User: A tryptophan, one of two side by side, marks this site on KH homology domain-containing protein 1-like, from Eutheria.

The target, possibly a single domain, is: MDIDGFNENAWWTLPENFDVPLVTFIDEAQEEHIFGHEDVYLRSIELHSNTLIQLERWFTASGQTRVTVVGPLRAKRWLMDMIRSVGSQQAYHQARGEKMLHRVQNQPLTKADLDNSFSMLAYIFGLILDMVFGF

The starting minibinder is: LKVSMLYYMLLFVRKQIKYAVKDGDEREEIMELFKEMKDLYREMKEKAKNDDDMELVRKAYDKVVEIENLLN

Backbone model:
Amino acid sequence: MDIDGFNENAWWTLPENFDVPLVTFIDEAQEEHIFGHEDVYLRSIELHSNTLIQLERWFTASGQTRVTVVGPLRAKRWLMDMIRSVGSQQAYHQARGEKMLHRVQNQPLTKADLDNSFSMLAYIFGLILDMVFGF
Amino acid sequence: LKVSMLYYMLLFVRKQIKYAVKDGDEREEIMELFKEMKDLYREMKEKAKNDDDMELVRKAYDKVVEIENLLN
């Protein structure tokens, strides 16, 4: 992962980055929303996130696409978080997912972007405290 | 190195060749990776011990063939 611009090694030179693929399933509408018509944004998302993404259409009997994400751990988790957030029924999570989607579609992810995914649990916990205690 | 990792490495190589990765150092590194993956495929084919590994070995073979066809 070349976040700070000083990493001379591409992510794919480390075999461990091909281990433990992360998998999720999305429907046709979600696939078009995230990856564009005929998956036109797939390559950009891969390049910007330093990952490999495999899309297997019609994987389930209901027509879902199996999405497999391979790459550095933080990048894989960031993408999985984005995909699940875009598909969330919770307005906050969906809005956050949309911001993440637009970010990765348009520009390379930075170290700060990847750290934000890890920090999101702390942010969500704070929102829960506000809701529970009436702040 | 797991057989599943070999399969995804080959899938990565195929994508780079398909998307016409720019010439020079990056392309040379991809071609060297492919050479290493072919050697590893031969080794893992001999060592595969269960149905899941055998299926992945078959998929890896298919990707090796696809990559070689793209290079021609």
């Amino acid at each position: 992962m070349d976040i700070d611009g000083f990493n001379e090694n591409a992510w794919w030179t480390l075999p461990e980055n091909f281990d433990v693929p992360l998998v999720t399933f999305i429907d046709e509408a979600q696939e078009e929303h995230i990856f564009g018509h005929e998956d036109v944004y797939l390559r950009s998302i891969e390049l910007h996130s330093n990952t490999l993404i495999q899309l297997e259409r019609w994987f389930t009997a209901s027509g879902q696409t199996r999405v497999t994400v391979v790459g550095p751990l933080r990048a894989k988790r960031w993408l999985m978080d984005m995909i699940r957030s875009v598909g969330s029924q919770q307005a906050y999570h969906q809005a956050r997912g949309e911001k993440m989607l637009h970010r990765v579609q348009n520009q390379p992810l930075t170290k700060a972007d990847l750290d934000n995914s890890f920090s999101m649990l702390a942010y969500i916990f704070g929102l829960i405290l506000d809701m529970v205690f009436g702040f | 190195l797991k057989v599943s990792m070999l399969y995804y490495m080959l899938l990565f190589v195929r994508k780079q060749i398909k998307y016409a990765v720019k010439d020079g150092d990056e392309r040379e590194e991809i071609m060297e990776l492919f050479k290493e993956m072919k050697d590893l495929y031969r080794e893992m084919k001999e060592k595969a011990k269960n149905d899941d590994d055998m299926e992945l070995v078959r998929k890896a073979y298919d990707k090796v063939v696809e990559i070689e066809n793209l290079l021609n």

How do they meet?

Advisor: The binder's second helix rests on that tryptophan, target Trp12. Its first helix crosses a wider surface, from target Phe18 over Leu52 and Val70 to Arg43. All structures, and all verdicts on whether a change helps binding, are computed rather than measured. Each trial alters the template, meaning the best binder so far.

User: What does M5W+L33R do? Binder Met5 touches target Pro15, Phe18 and Asp19, and binder Leu33 touches target Trp12.

Advisor: The predicted effect is negative. Trp5 adds target Glu16 and a hydrogen bond to Asp19, while Arg33 bonds to Trp12's backbone. However, binder Lys2 and Ile30 lose packing, so the larger side chains may displace their neighbors.

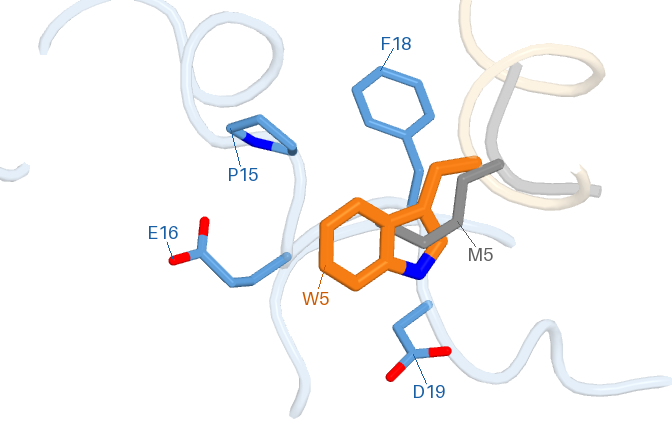
M5W beside target Pro15, Glu16, Phe18 and Asp19, with the old side chain gray, the new orange and the target blue. In every panel, a dashed line is a polar contact in that particular model; the text goes by what most predictions agree on, which may be fewer bonds.

User: And M37L, in the second helix, where Met37 has no lasting target contact?

Advisor: It is favored by the calculation and becomes the template. Leu37 also stays off the target, so contacts don't explain the gain. It may steady the binder's fold.

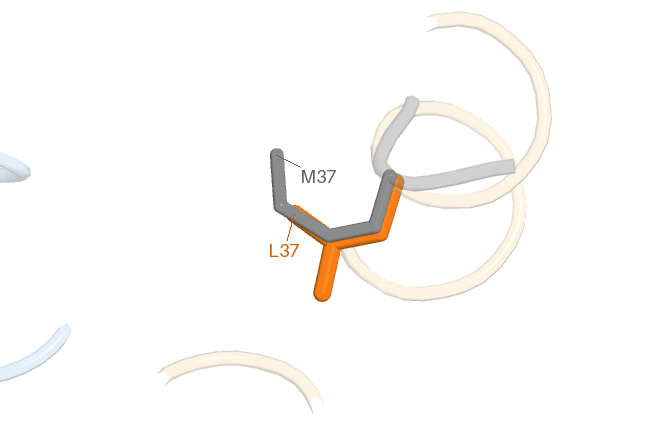
M37L, with no target residue close enough to show.

User: What about Y7S+Y8L? Tyr7 hydrogen-bonds to target Gln54, and Tyr8 covers target Pro21, Leu52, Thr68 and Val70.

Advisor: The pair is inferior by the score. Ser7 loses the bond and Leu8 misses Thr68. Shorter reach is a plausible cause, at either position.

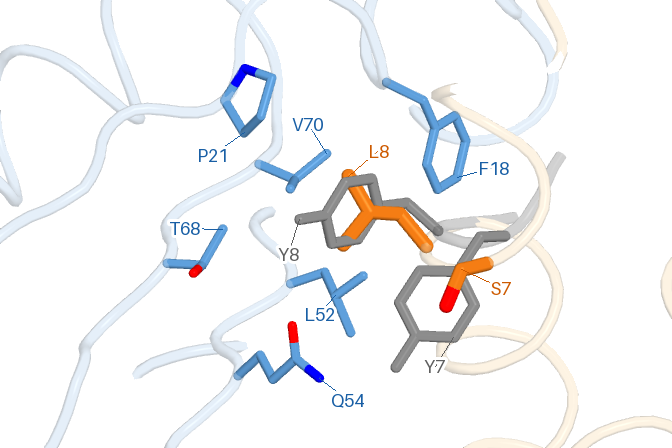
Y7S+Y8L near target Pro21, Leu52, Gln54, Thr68 and Val70.

User: Binder Phe12 sits against target Trp11, Trp12 and Phe18. How does F12L fare?

Advisor: The calculation disfavors it. Leu12 touches the same three residues, but a flat ring probably fills this aromatic cluster more fully.

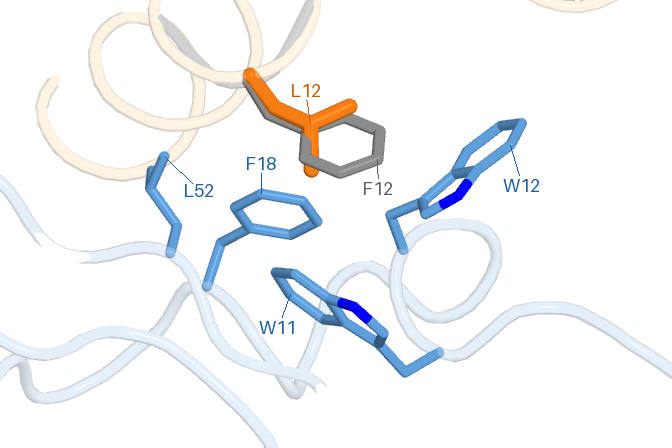
F12L among target Trp11, Trp12, Phe18 and Leu52.

User: And E29P, where Glu29 leans on target Trp12?

Advisor: The predicted effect is neutral. Pro29 only grazes Trp12, suggesting that contact matters little. Target Arg43 trades a hydrogen bond with binder Gln16 for a salt bridge with binder Asp23.

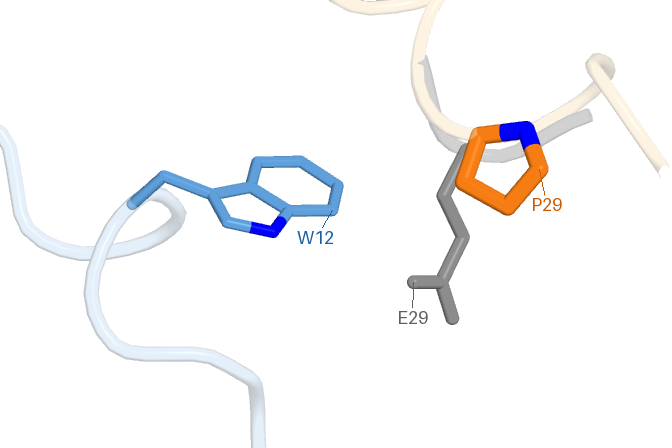
E29P beside target Trp12.

User: Y7L+M9Y replaces Tyr7, bonded to target Gln54, and Met9, resting on target Phe18. What follows?

Advisor: It is level with the template by the score. Leu7 leaves Gln54, Tyr9 keeps Phe18, and the binder shifts. New links from binder Tyr19 and Asp23 to target Glu46 and Arg43 may offset the losses.

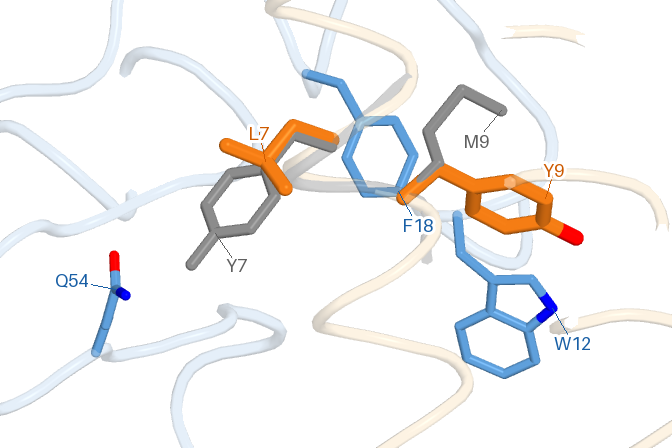
Y7L+M9Y near target Trp12, Phe18 and Gln54.

User: What of M9D+E29F, at positions touching target Phe18 and Trp12, respectively?

Advisor: The calculation has no clear preference. Asp9 still meets Phe18, while Phe29 has no stable partner, again suggesting that position 29 contributes little.

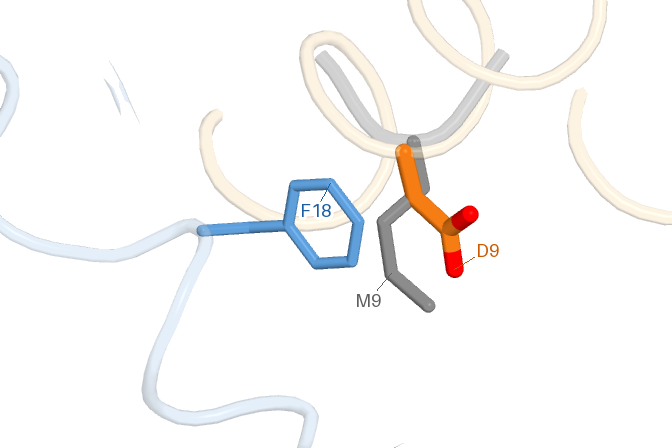
M9D beside target Phe18.

User: And L11H+I30D? Leu11 lies against target Gln54, and Ile30 against target Trp12.

Advisor: The result is comparable by the score. His11 touches target Leu52 and Gln54, while binder Asp30 and Glu29 both come off Trp12. That packing seems dispensable, unless His11 compensates.

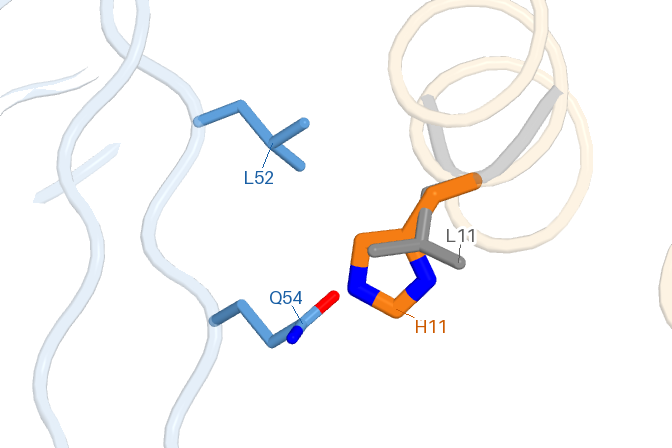
L11H near target Leu52 and Gln54.

User: Binder Leu1 just brushes target Pro15, and binder Glu29 contacts target Trp12. What does L1S+E29G do?

Advisor: Its predicted effect is negligible. Ser1 skims target Asp19, Gly29 skims Trp12, and binder Lys2 loses its salt bridge to Asp19. These edge contacts appear forgiving.

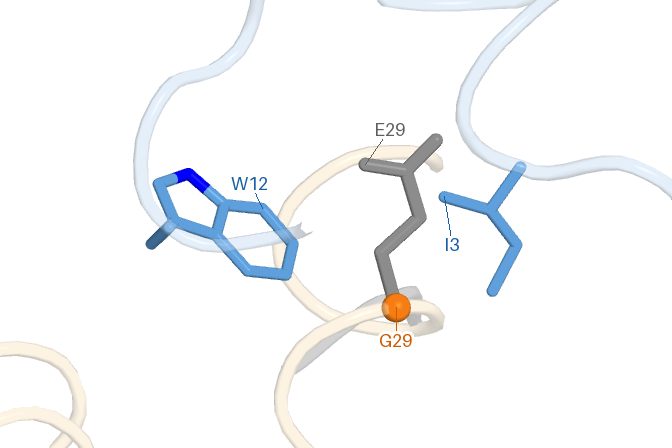
E29G with target Ile3 and Trp12.

User: How about L33I, given Leu33's contact with target Trp12?

Advisor: This change is disfavored by the calculation. Ile33 still touches Trp12, so contacts offer no explanation. Isoleucine branches next to the backbone, which may suit this helix less.

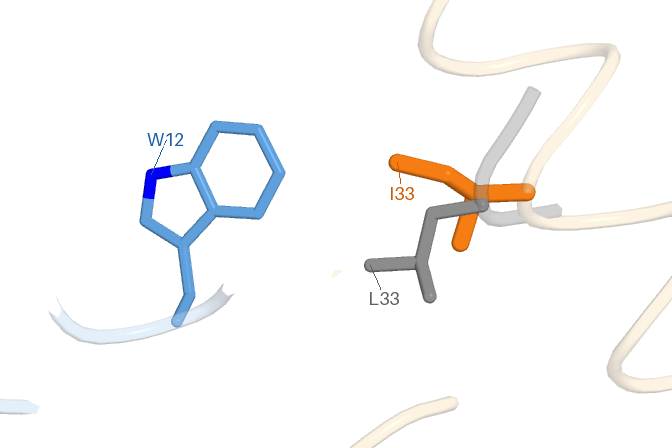
L33I beside target Trp12.

User: And Y7K+Q16E? Tyr7 and Gln16 hydrogen-bond to target Gln54 and Arg43, respectively.

Advisor: Here the predicted effect is negative. Glu16 forms a salt bridge with Arg43, but Lys7 hardly reaches Gln54, and binder Leu33 leaves target Trp12. The new charge pair may not repay those losses.

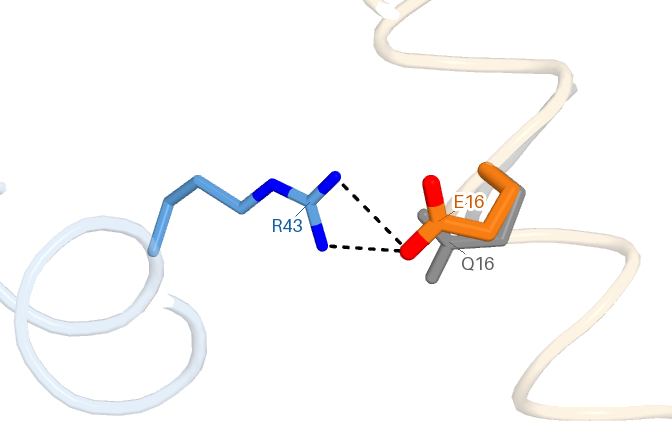
Q16E beside target Arg43.

User: What about M9L alone, where Met9 meets target Phe18?

Advisor: By the score, it is inferior. Leu9 keeps that contact, leaving the cause unclear. Tyrosine and aspartate are tolerated here in paired changes, so hydrophobicity alone seems a poor guide.

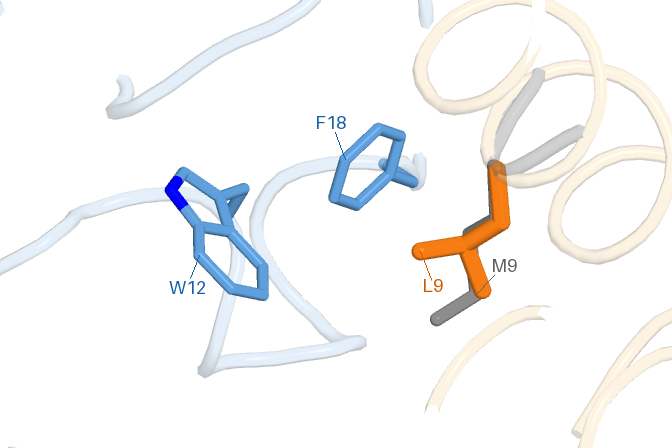
M9L near target Trp12 and Phe18.

User: And Y8E+I30K? Tyr8 covers target Pro21, Leu52, Thr68 and Val70, and Ile30 touches target Trp12.

Advisor: The predicted effect is positive, and both changes join M37L in the template. Glu8 touches target Phe18, Pro21 and Val70, while Lys30 has no lasting target contact. Binder Tyr19 gains a hydrogen bond to target Glu46, and binder Asp23 a salt bridge to target Arg43, as binder Tyr7 and Gln16 lose their bonds. Those gains also appear in a neutral trial, so they hardly explain the result, and this trial cannot separate the two changes.

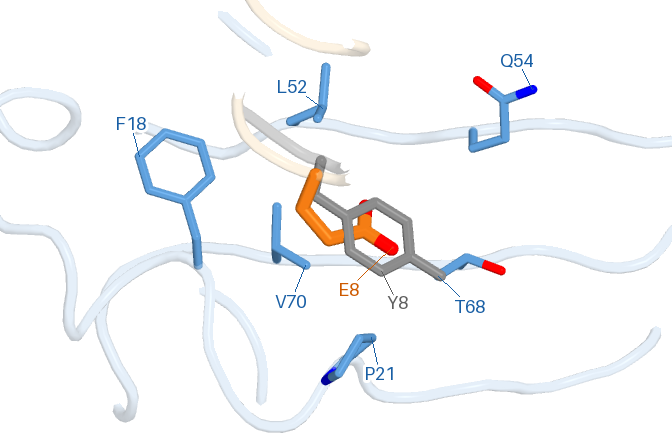
Y8E among target Phe18, Pro21, Leu52, Thr68 and Val70.

User: With binder Glu8 on target Phe18, Pro21 and Val70, what does E8V do?

Advisor: It is strongly disfavored by the calculation, and the binder can no longer be placed reliably. Valine, short and branched near the backbone, may both miss this patch and weaken the helix.

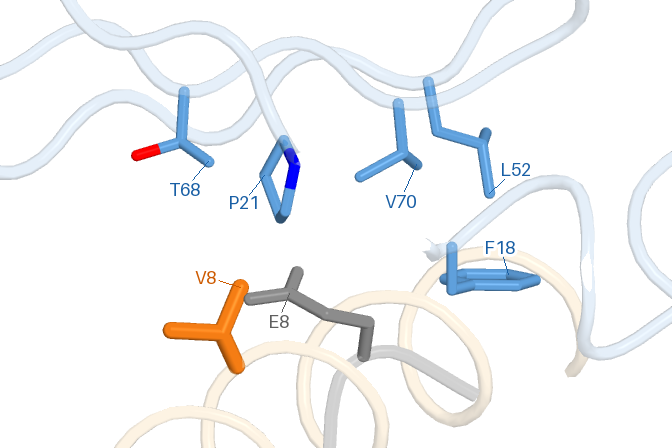
E8V with target Phe18, Pro21, Leu52, Thr68 and Val70.

User: And E8Y, starting from those same Glu8 contacts?

Advisor: That is superior by the score and becomes the template. The restored Tyr8 keeps all three and adds target Thr68, probably because its ring covers this largely nonpolar patch better. Only I30K now separates this template from the M37L one, so lysine earns credit, perhaps for being more comfortable in solvent.

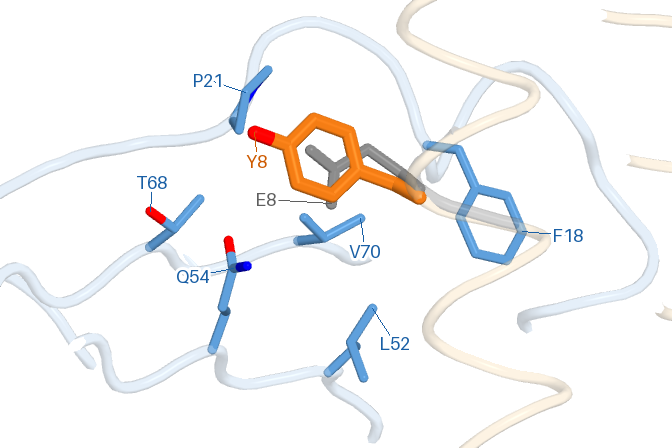
E8Y among target Phe18, Pro21, Thr68 and Val70.

User: What about M5R+Y8I? Met5 contacts target Pro15, Phe18 and Asp19, and Tyr8 target Phe18, Pro21, Thr68 and Val70.

Advisor: The predicted effect is strongly negative, with no trustworthy arrangement of the complex. Isoleucine may share valine's branching problem, and arginine may bring charge onto nonpolar surface. Either could be responsible.

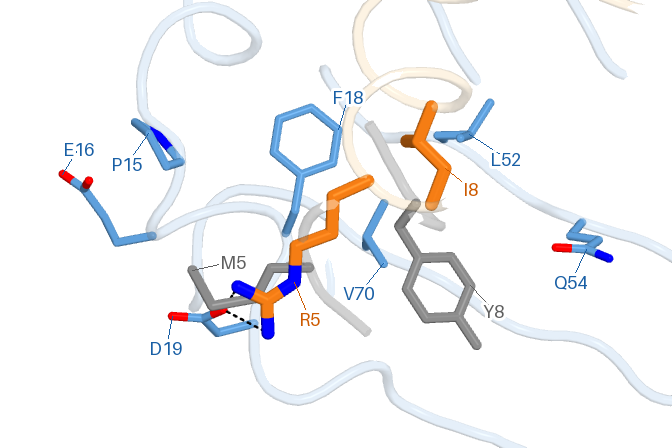
M5R+Y8I with target Pro15, Phe18, Asp19, Leu52 and Val70.

User: And V13T, where Val13 makes no persistent target contact?

Advisor: It is neither favored nor disfavored, so the template stands. Thr13 also stays clear of the target, though binder Met9 slips off target Pro15. Threonine's similar shape probably makes it tolerable.

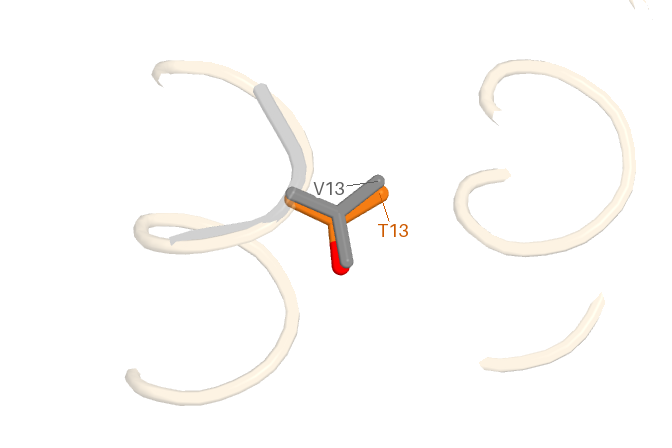
V13T, with no target residue near enough to draw.

User: Which design is best overall?

Advisor: The one carrying M37L+I30K, which is far superior to the start by the score and has a confidently predicted interface.

Its sequence is: LKVSMLYYMLLFVRKQIKYAVKDGDEREEKMELFKELKDLYREMKEKAKNDDDMELVRKAYDKVVEIENLLN

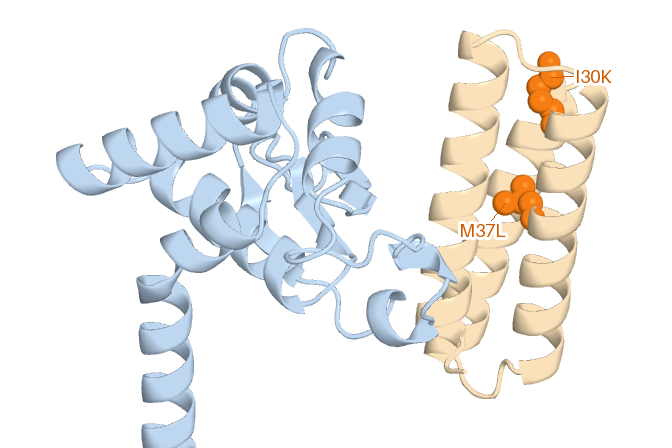
The whole complex, with the target pale blue, the binder pale orange, and binder Lys30 and Leu37 as orange spheres.

User: What does this target want from a binder?

Advisor: The predictions favor a first helix with two aromatic anchors: Phe12 against target Trp11, Trp12 and Phe18, and Tyr8 across target Phe18, Pro21, Thr68 and Val70. Flexible binder Met5 and Met9 cover target Pro15 and Phe18.

Polar contacts border this core. Binder Lys2, Lys15 and Asp23 pair with target Asp19, Glu46 and Arg43, respectively, and binder Tyr19 hydrogen-bonds to Glu46, though no trial changes those four. Away from direct contact, the calculation prefers leucine at binder position 37 and lysine at 30, while 29 tolerates variety.

The predictions argue against leucine at binder positions 9 and 12, isoleucine at 33 and, most strongly, valine at 8, with isoleucine there also suspect.